The target is the N-terminal region of transcription regulator TrmB from an uncultured Caudovirales phage.

Target sequence: MKTGDKIVAFCTKPRTATELAEHCKVQRSSIYSALGRLQMKGILTRLGVGKEQATYVVSEPQVVEHFENLAISRAHNPFGLRK

Starting binder sequence: MSRHEIRMLKRRLERRGKRMARRHLGVKPNDVEVIVEVDKSGRTFRTMVYLKATREMIIEFFVVV

This is the structural model for those sequences.
């Protein structure tokens, strides 16, 4: 199972890079590279404030949902000047 | 993506960032500033939520369209 897959499966709750490194059995530096890629893909959200270690959690699927809703509204705009 | 659609999505992401600050961190929406950056392709939206008082980034997420 790839490290990225382990990260996503474990981030159903907010997790620190330390917790992720322990879970995946890799060095913490390796985790940050994977976290960066997963964030940029929209899969993870980074949470936290500077003095506490940041946590990462699986992002809600709101981007796809918002665009689908916009496309549906445009295609089904029956409420324009009629209906 | 049109300029209007980009603006609309930026506004939605700003509201989302404020909701996440309250939900996950207990931070009031008025206590944060949300910045949304769009890459040159117009497809990747980076949303950053900062505490106004400390200027620390407290939330960061990306949206790809």
């Amino acid at each position: 199972m790839k490290t990225g897959d382990k990260i996503v499966a474990f981030c159903t709750k907010p997790r620190t890079a330390t917790e992720l490194a322990e879970h995946c059995k890799v060095q913490r530096s390796s985790i940050y590279s994977a976290l960066g890629r997963l964030q940029m893909k929209g899969i993870l959200t980074r949470l936290g404030v500077g003095k506490e270690q940041a946590t990462y959690v699986v992002s809600e699927p709101q981007v796809v949902e918002h665009f689908e809703n916009l496309a549906i509204s445009r295609a089904h705009n029956p409420f324009g000047l009629r209906k | 993506m049109s300029r209007h659609e980009i603006r609309m999505l930026k506004r939605r992401l700003e509201r989302r960032g404020k909701r996440m600050a309250r939900r996950h961190l207990g931070v009031k929406p008025n206590d944060v500033e949300v910045i949304v950056e769009v890459d040159k392709s117009g497809r990747t939206f980076r949303t950053m939520v900062y505490l106004k008082a400390t200027r620390e980034m407290i939330i960061e997420f990306f949206v790809v369209v």

All structures here are computed, not measured, so every effect on binding is a prediction.

## Design 1

With p.Glu60Asp + p.Phe62Leu, predicted binding is much weaker than for the starting binder. In the binder's third strand, Glu60 hydrogen-bonds to target Gln39 and pairs backbones with target Arg46, while Phe62 rests on target Gln39 and Met40. The variant has no reliable pose, and either substitution could be responsible.

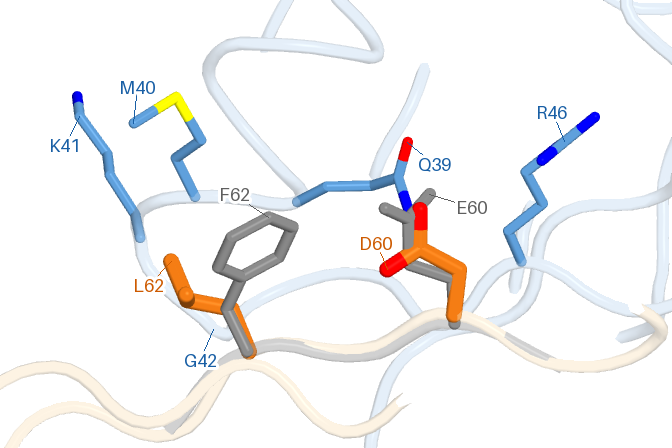
p.Glu60Asp + p.Phe62Leu on the earlier pose near target Gln39, Met40 and Arg46, with old side chains gray, new ones orange and target residues blue. The close-ups each come from a single predicted structure, whose polar contacts are dashed; the text counts only contacts that most of the models share.

## Design 2

p.Met8Ile + p.Thr44Leu leaves predicted binding about the same. On the binder's first helix, Ile8 settles against target Leu70, which Met8 only grazes. Position 44, in the second strand, just brushes target Met40 with either residue. The pose shifts, but the added packing brings no clear benefit.

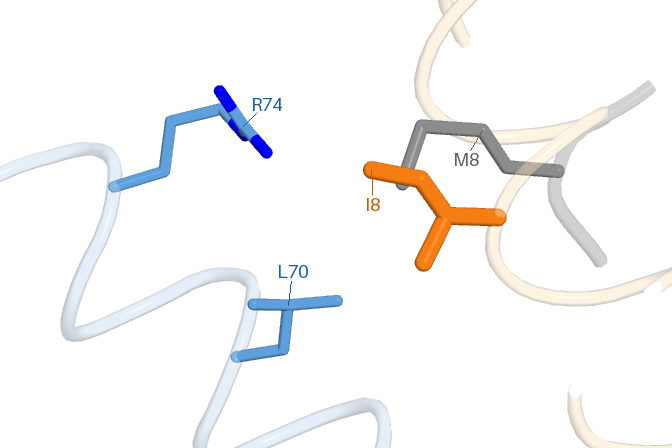
p.Met8Ile beside target Leu70 and Arg74.

## Design 3

p.Glu56Leu + p.Ile59Thr is expected to be a weaker binder. Loop residue 56 loses its hydrogen bond to the backbone of target Gly50. Thr59 still meets target Leu47 but offers less nonpolar surface than isoleucine. Either could matter, and the shifted pose also separates binder Met20 from target Thr45.

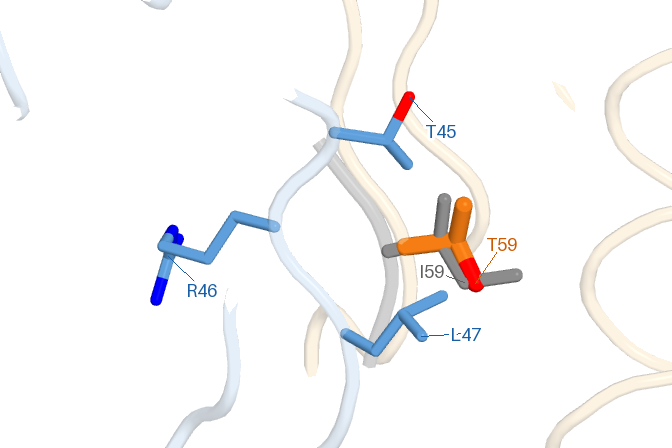
p.Ile59Thr with target Thr45, Arg46 and Leu47.

## Design 4

p.Arg12Lys + p.Phe62Ile is much less likely to bind, by the model. Binder Arg12 lies against target His66, and Phe62 against target Gln39 and Met40. The replacements preserve charge and hydrophobicity respectively, yet no dependable pose emerges, suggesting that shape matters at one or both sites.

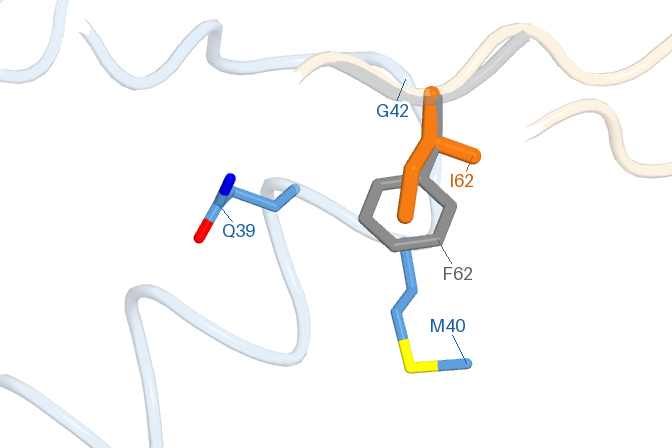
p.Phe62Ile on the earlier pose, near target Gln39 and Met40.

## Design 5

Predicted binding is much weaker with p.Leu9Met + p.Phe62Val. Binder Leu9 contacts target Phe67 in the starting complex, but the variant cannot be placed with confidence. Valine may be too small to cover target Gln39 and Met40 as the ring does.

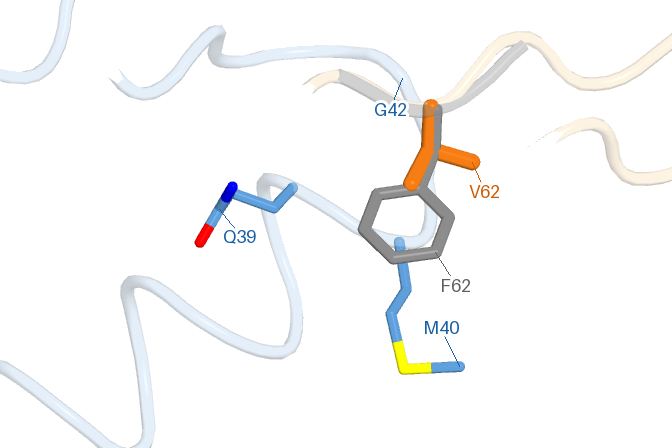
p.Phe62Val on the earlier pose, near target Gln39 and Met40.

## Design 6

p.Ile59Lys + p.Val63Met is expected to be a much weaker binder, and its pose is uncertain. Binder Val63 has no lasting target contact to lose, whereas Ile59 sits on target Leu47. A charge against that leucine is the likelier problem.

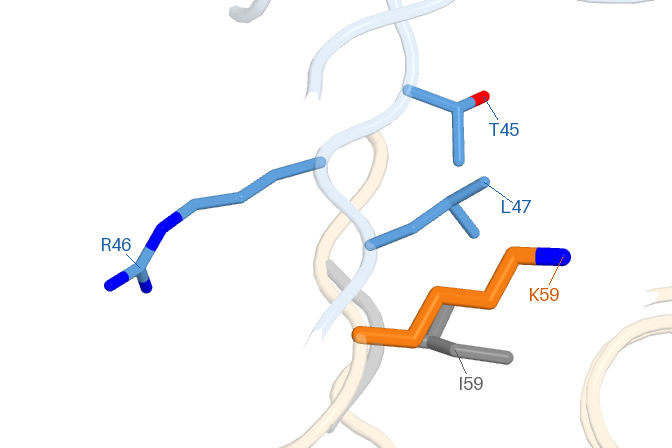
p.Ile59Lys on the earlier pose, near target Thr45, Arg46 and Leu47.

## Design 7

With p.Glu5Arg + p.His24Tyr, predicted binding is stronger, and this becomes the running best. On the binder's first helix, Tyr24 keeps the histidine's contact with target Leu47 and extends to target Val57. Arg5 gives up a salt bridge to target Arg74 and only skims target Phe67, Glu68 and Ala71. Broader aromatic packing may explain the gain, though the pose also moves, bringing binder Arg16 onto target Val63 and binder Met1 off target Phe67.

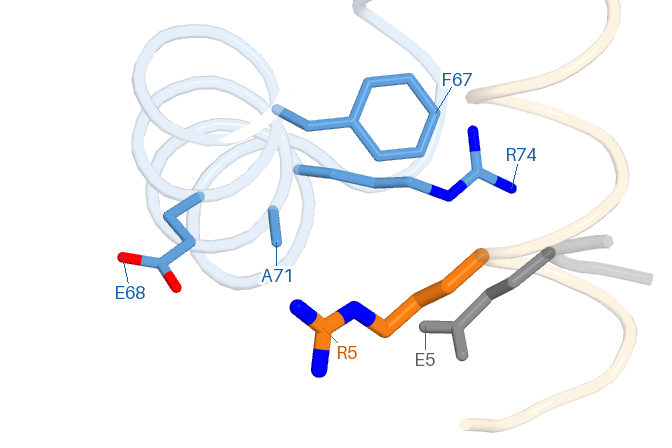
p.Glu5Arg with target Phe67, Glu68, Ala71 and Arg74.

## Design 8

By the model, p.Leu9Ile + p.Phe62Leu is much less likely to bind than the running best. No reliable pose remains to show how position 9 meets target Phe67, or position 62 target Gln39 and Met40. Loss of the ring recurs across poor results, making it the leading suspect.

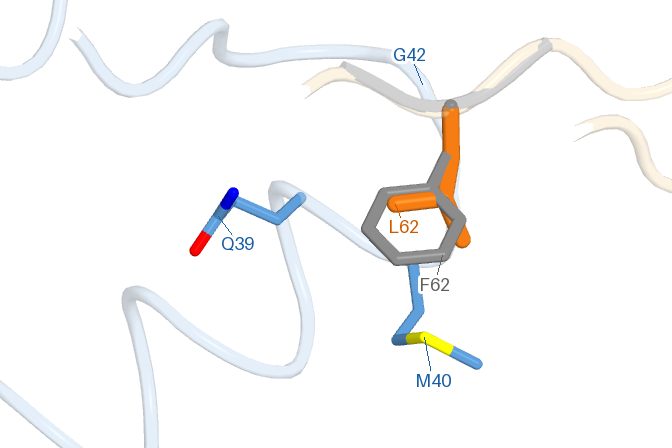
p.Phe62Leu on the earlier pose, near target Gln39 and Met40.

## Design 9

p.Met20Arg + p.Glu56Phe gives much weaker predicted binding. On the binder's helix, Arg20 hydrogen-bonds to target Thr45, which Met20 hardly reaches. Loop position 56 moves from target Val49 to Gly50 as the pose shifts. These contacts do not explain so large a loss.

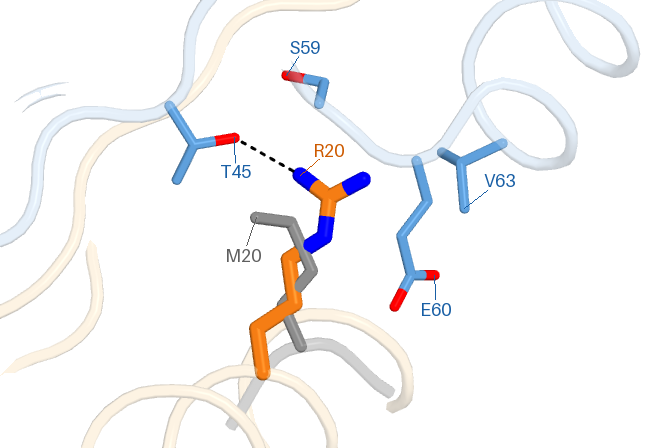
p.Met20Arg with target Thr45, Ser59, Glu60 and Val63.

## Design 10

p.Tyr24Val + p.Phe62Leu is expected to be a much weaker binder. It removes the ring over target Leu47 and Val57 and the ring over target Gln39 and Met40. Smaller side chains may leave both patches poorly covered, but there is no trustworthy pose to check.

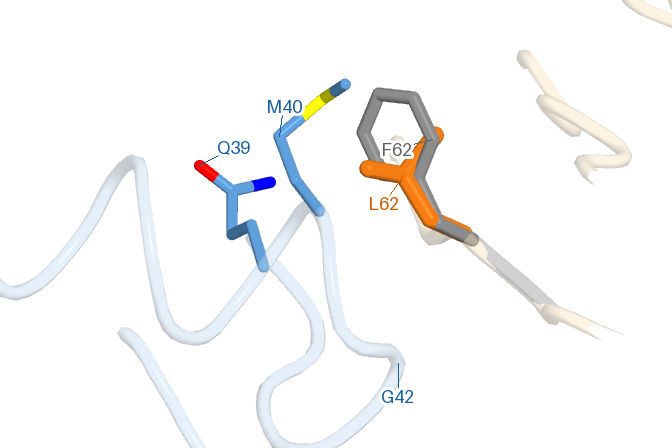
p.Phe62Leu on the earlier pose, near target Gln39 and Met40.

## Design 11

For p.Tyr24Asp + p.Ile59Leu, predicted binding is much weaker. Both positions still touch target Leu47, but Asp24 no longer reaches target Val57, and the altered pose takes binder Arg12 off target His66. A carboxylate probably suits this nonpolar patch poorly, and leucine's different branching may also cost something.

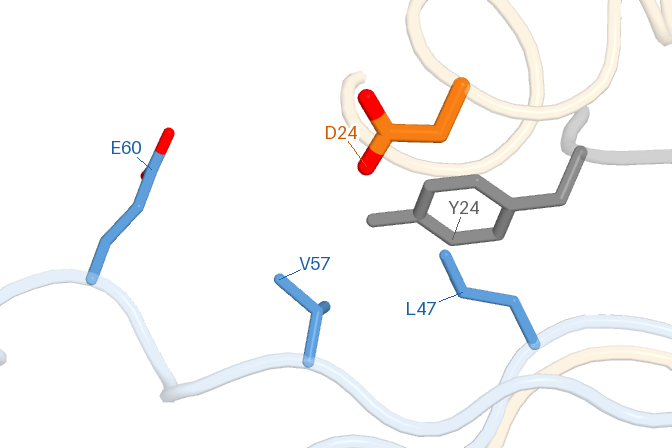
p.Tyr24Asp with target Leu47, Val57 and Glu60.

## Design 12

p.Ile59Asn + p.Phe61Tyr is much less likely to bind, by the model, and has no convincing pose. Binder Ile59 and Phe61 share a face of the third strand, resting on target Leu47 and Thr45 respectively. Both substitutions add polar groups that may be costly to bury there.

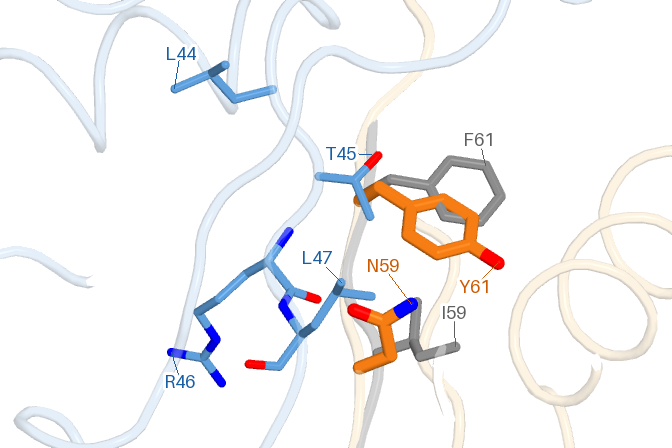
p.Ile59Asn + p.Phe61Tyr on the earlier pose, near target Leu44, Thr45, Arg46 and Leu47.

## Design 13

p.Arg23Asp + p.Leu25Phe is expected to be a stronger binder and becomes the running best. On the binder's helix, Phe25 lies against target Leu47 and Gly48, where Leu25 makes no consistent contact. Its ring plausibly outweighs the loss of Arg23's salt bridge to target Glu60. Elsewhere, binder Glu60 gains packing on target Arg46 and binder Val63 on target Gln62, while binder Arg16 and Tyr24 leave target Val63 and Val57.

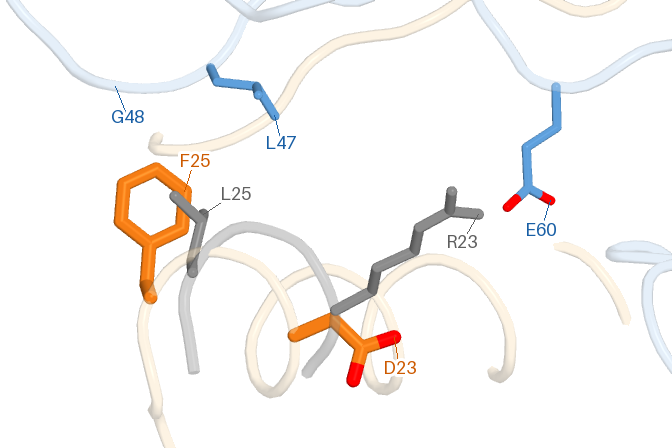
p.Arg23Asp + p.Leu25Phe with target Leu47, Gly48 and Glu60.

## Design 14

Predicted binding is much weaker with p.Glu56Lys + p.Phe62Asp, and the pose is unresolved. Lys56 reverses the charge beside target Val49. Asp62 replaces the ring on target Gln39 and Met40 with a small carboxylate, probably a poor partner for methionine.

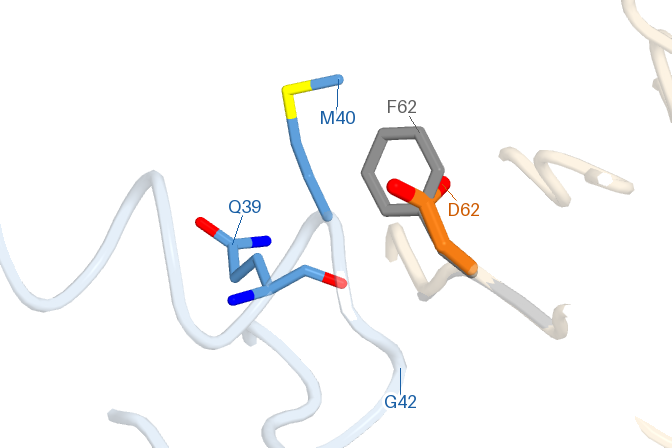
p.Phe62Asp on the earlier pose, near target Gln39 and Met40.

## Design 15

p.Leu9Met + p.Glu60Asp is more likely to bind, by the model, and becomes the running best. Neither residue at position 9 holds a target contact here. Binder Asp60 loses the glutamate's salt bridge and packing with target Arg46 but keeps the backbone pairing. It also retains the hydrogen bond to target Gln39 and adds one involving backbone, so the shorter side chain may fit better. Both substitutions appear earlier alongside a Phe62 replacement, which points to that replacement as the problem in designs 1 and 5.

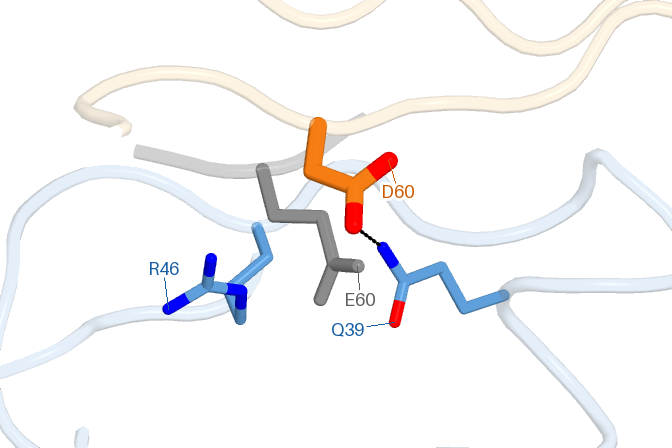
p.Glu60Asp with target Gln39 and Arg46.

## Design 16

With p.Arg15Met + p.Phe62Leu, predicted binding is much weaker. Helix position 15 stays clear of the target. Leu62 keeps contact with target Met40 but loses Gln39, and in the shifted pose binder Asp60 also loses its hydrogen bonds to that glutamine. The ring may therefore help hold the neighboring polar contacts in place.

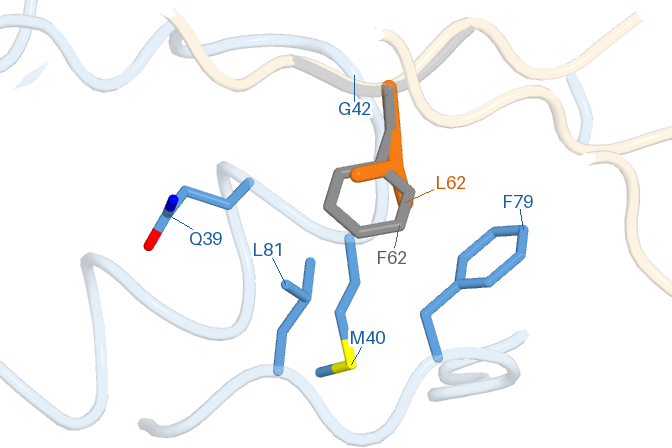
p.Phe62Leu, with the old binder laid onto the new pose, near target Gln39, Met40, Phe79 and Leu81.

## Design 17

p.Arg15Pro + p.Phe25Leu is expected to be a much weaker binder. Leu25 meets target Val49 instead of Leu47 and Gly48, and binder Glu56 loses Val49. New packing of binder Tyr24 on target Val57 and binder Ile58 on target Gly48 does not compensate. Pro15 makes no target contact but could disturb the helix, so the lost ring may be only part of the cause.

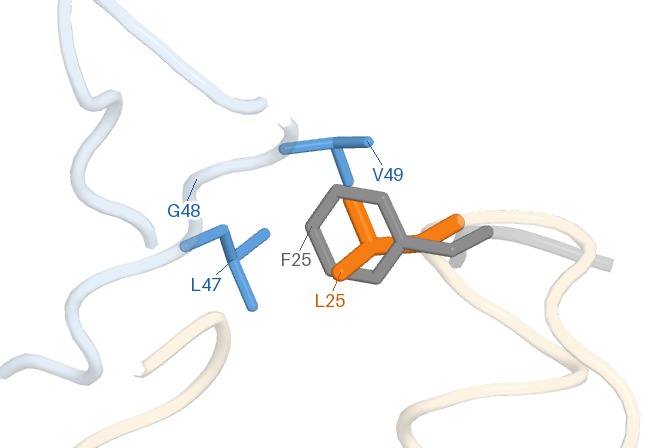
p.Phe25Leu, with the old binder laid onto the new pose, near target Leu47, Gly48 and Val49.

## Design 18

p.Phe25Met + p.Phe61Leu gives weaker predicted binding. Met25 keeps target Gly48 but loses Leu47, while Leu61 stays on target Thr45. The pose shifts, adding contacts from binder Arg16, Met20 and Tyr24 to target Glu60's backbone, Thr45 and Pro14 respectively. These apparently do not make up for the missing rings.

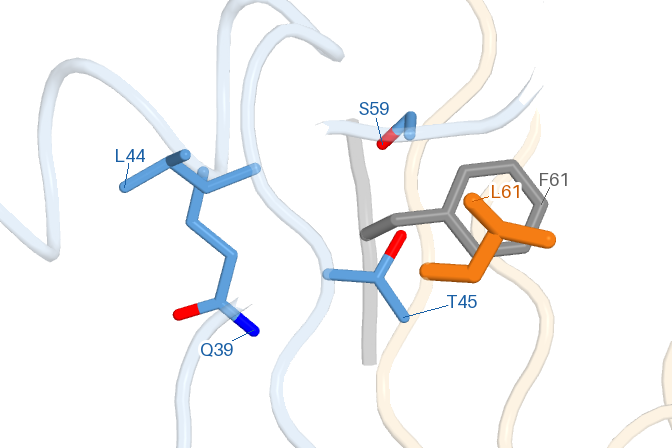
p.Phe61Leu with target Gln39, Leu44, Thr45 and Ser59.

## What the predictions favor

Design 15 is the best overall, carrying p.Glu5Arg + p.Leu9Met + p.Arg23Asp + p.His24Tyr + p.Leu25Phe + p.Glu60Asp. Its interface is modeled with confidence, and it is expected to be a much stronger binder than the start.

Final binder sequence: MSRHRIRMMKRRLERRGKRMARDYFGVKPNDVEVIVEVDKSGRTFRTMVYLKATREMIIDFFVVV

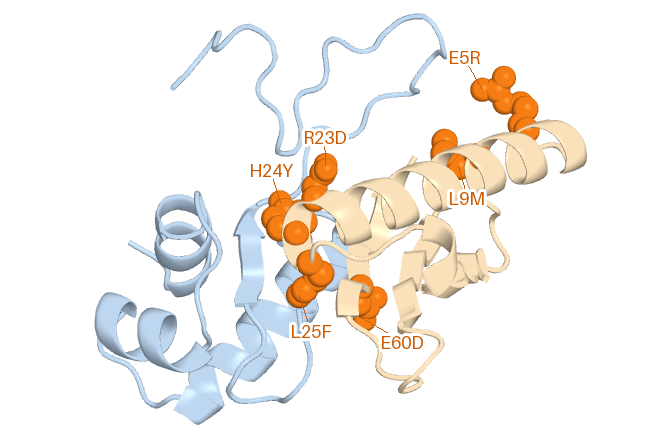
The final complex, with the target pale blue, the binder pale orange and side chains that differ from the start as orange spheres.

The predictions favor a binder strand paired along the target's strand, with backbone hydrogen bonds from binder Ile58 to target Gly48 and from binder Asp60 to target Arg46. Position 60 suits a short acidic side chain that hydrogen-bonds to target Gln39. Phe62 covers target Gln39 and Met40, and every design replacing it has much weaker predicted binding.

Target Leu47 favors nonpolar and aromatic cover from binder Ile59, Tyr24 and Phe25, with Phe61 nearby on target Thr45. Binder Glu56, Val63 and Val64 complete the interface at target Val49, Gln62 and Lys41 respectively. The starting salt bridges from binder positions 5 and 23 appear dispensable.

The predictions argue against removing the rings at 24, 25, 61 and 62, replacing Ile59 or Glu56, or placing charges against target Leu47. Because substitutions come in pairs throughout, each single-position preference remains an inference.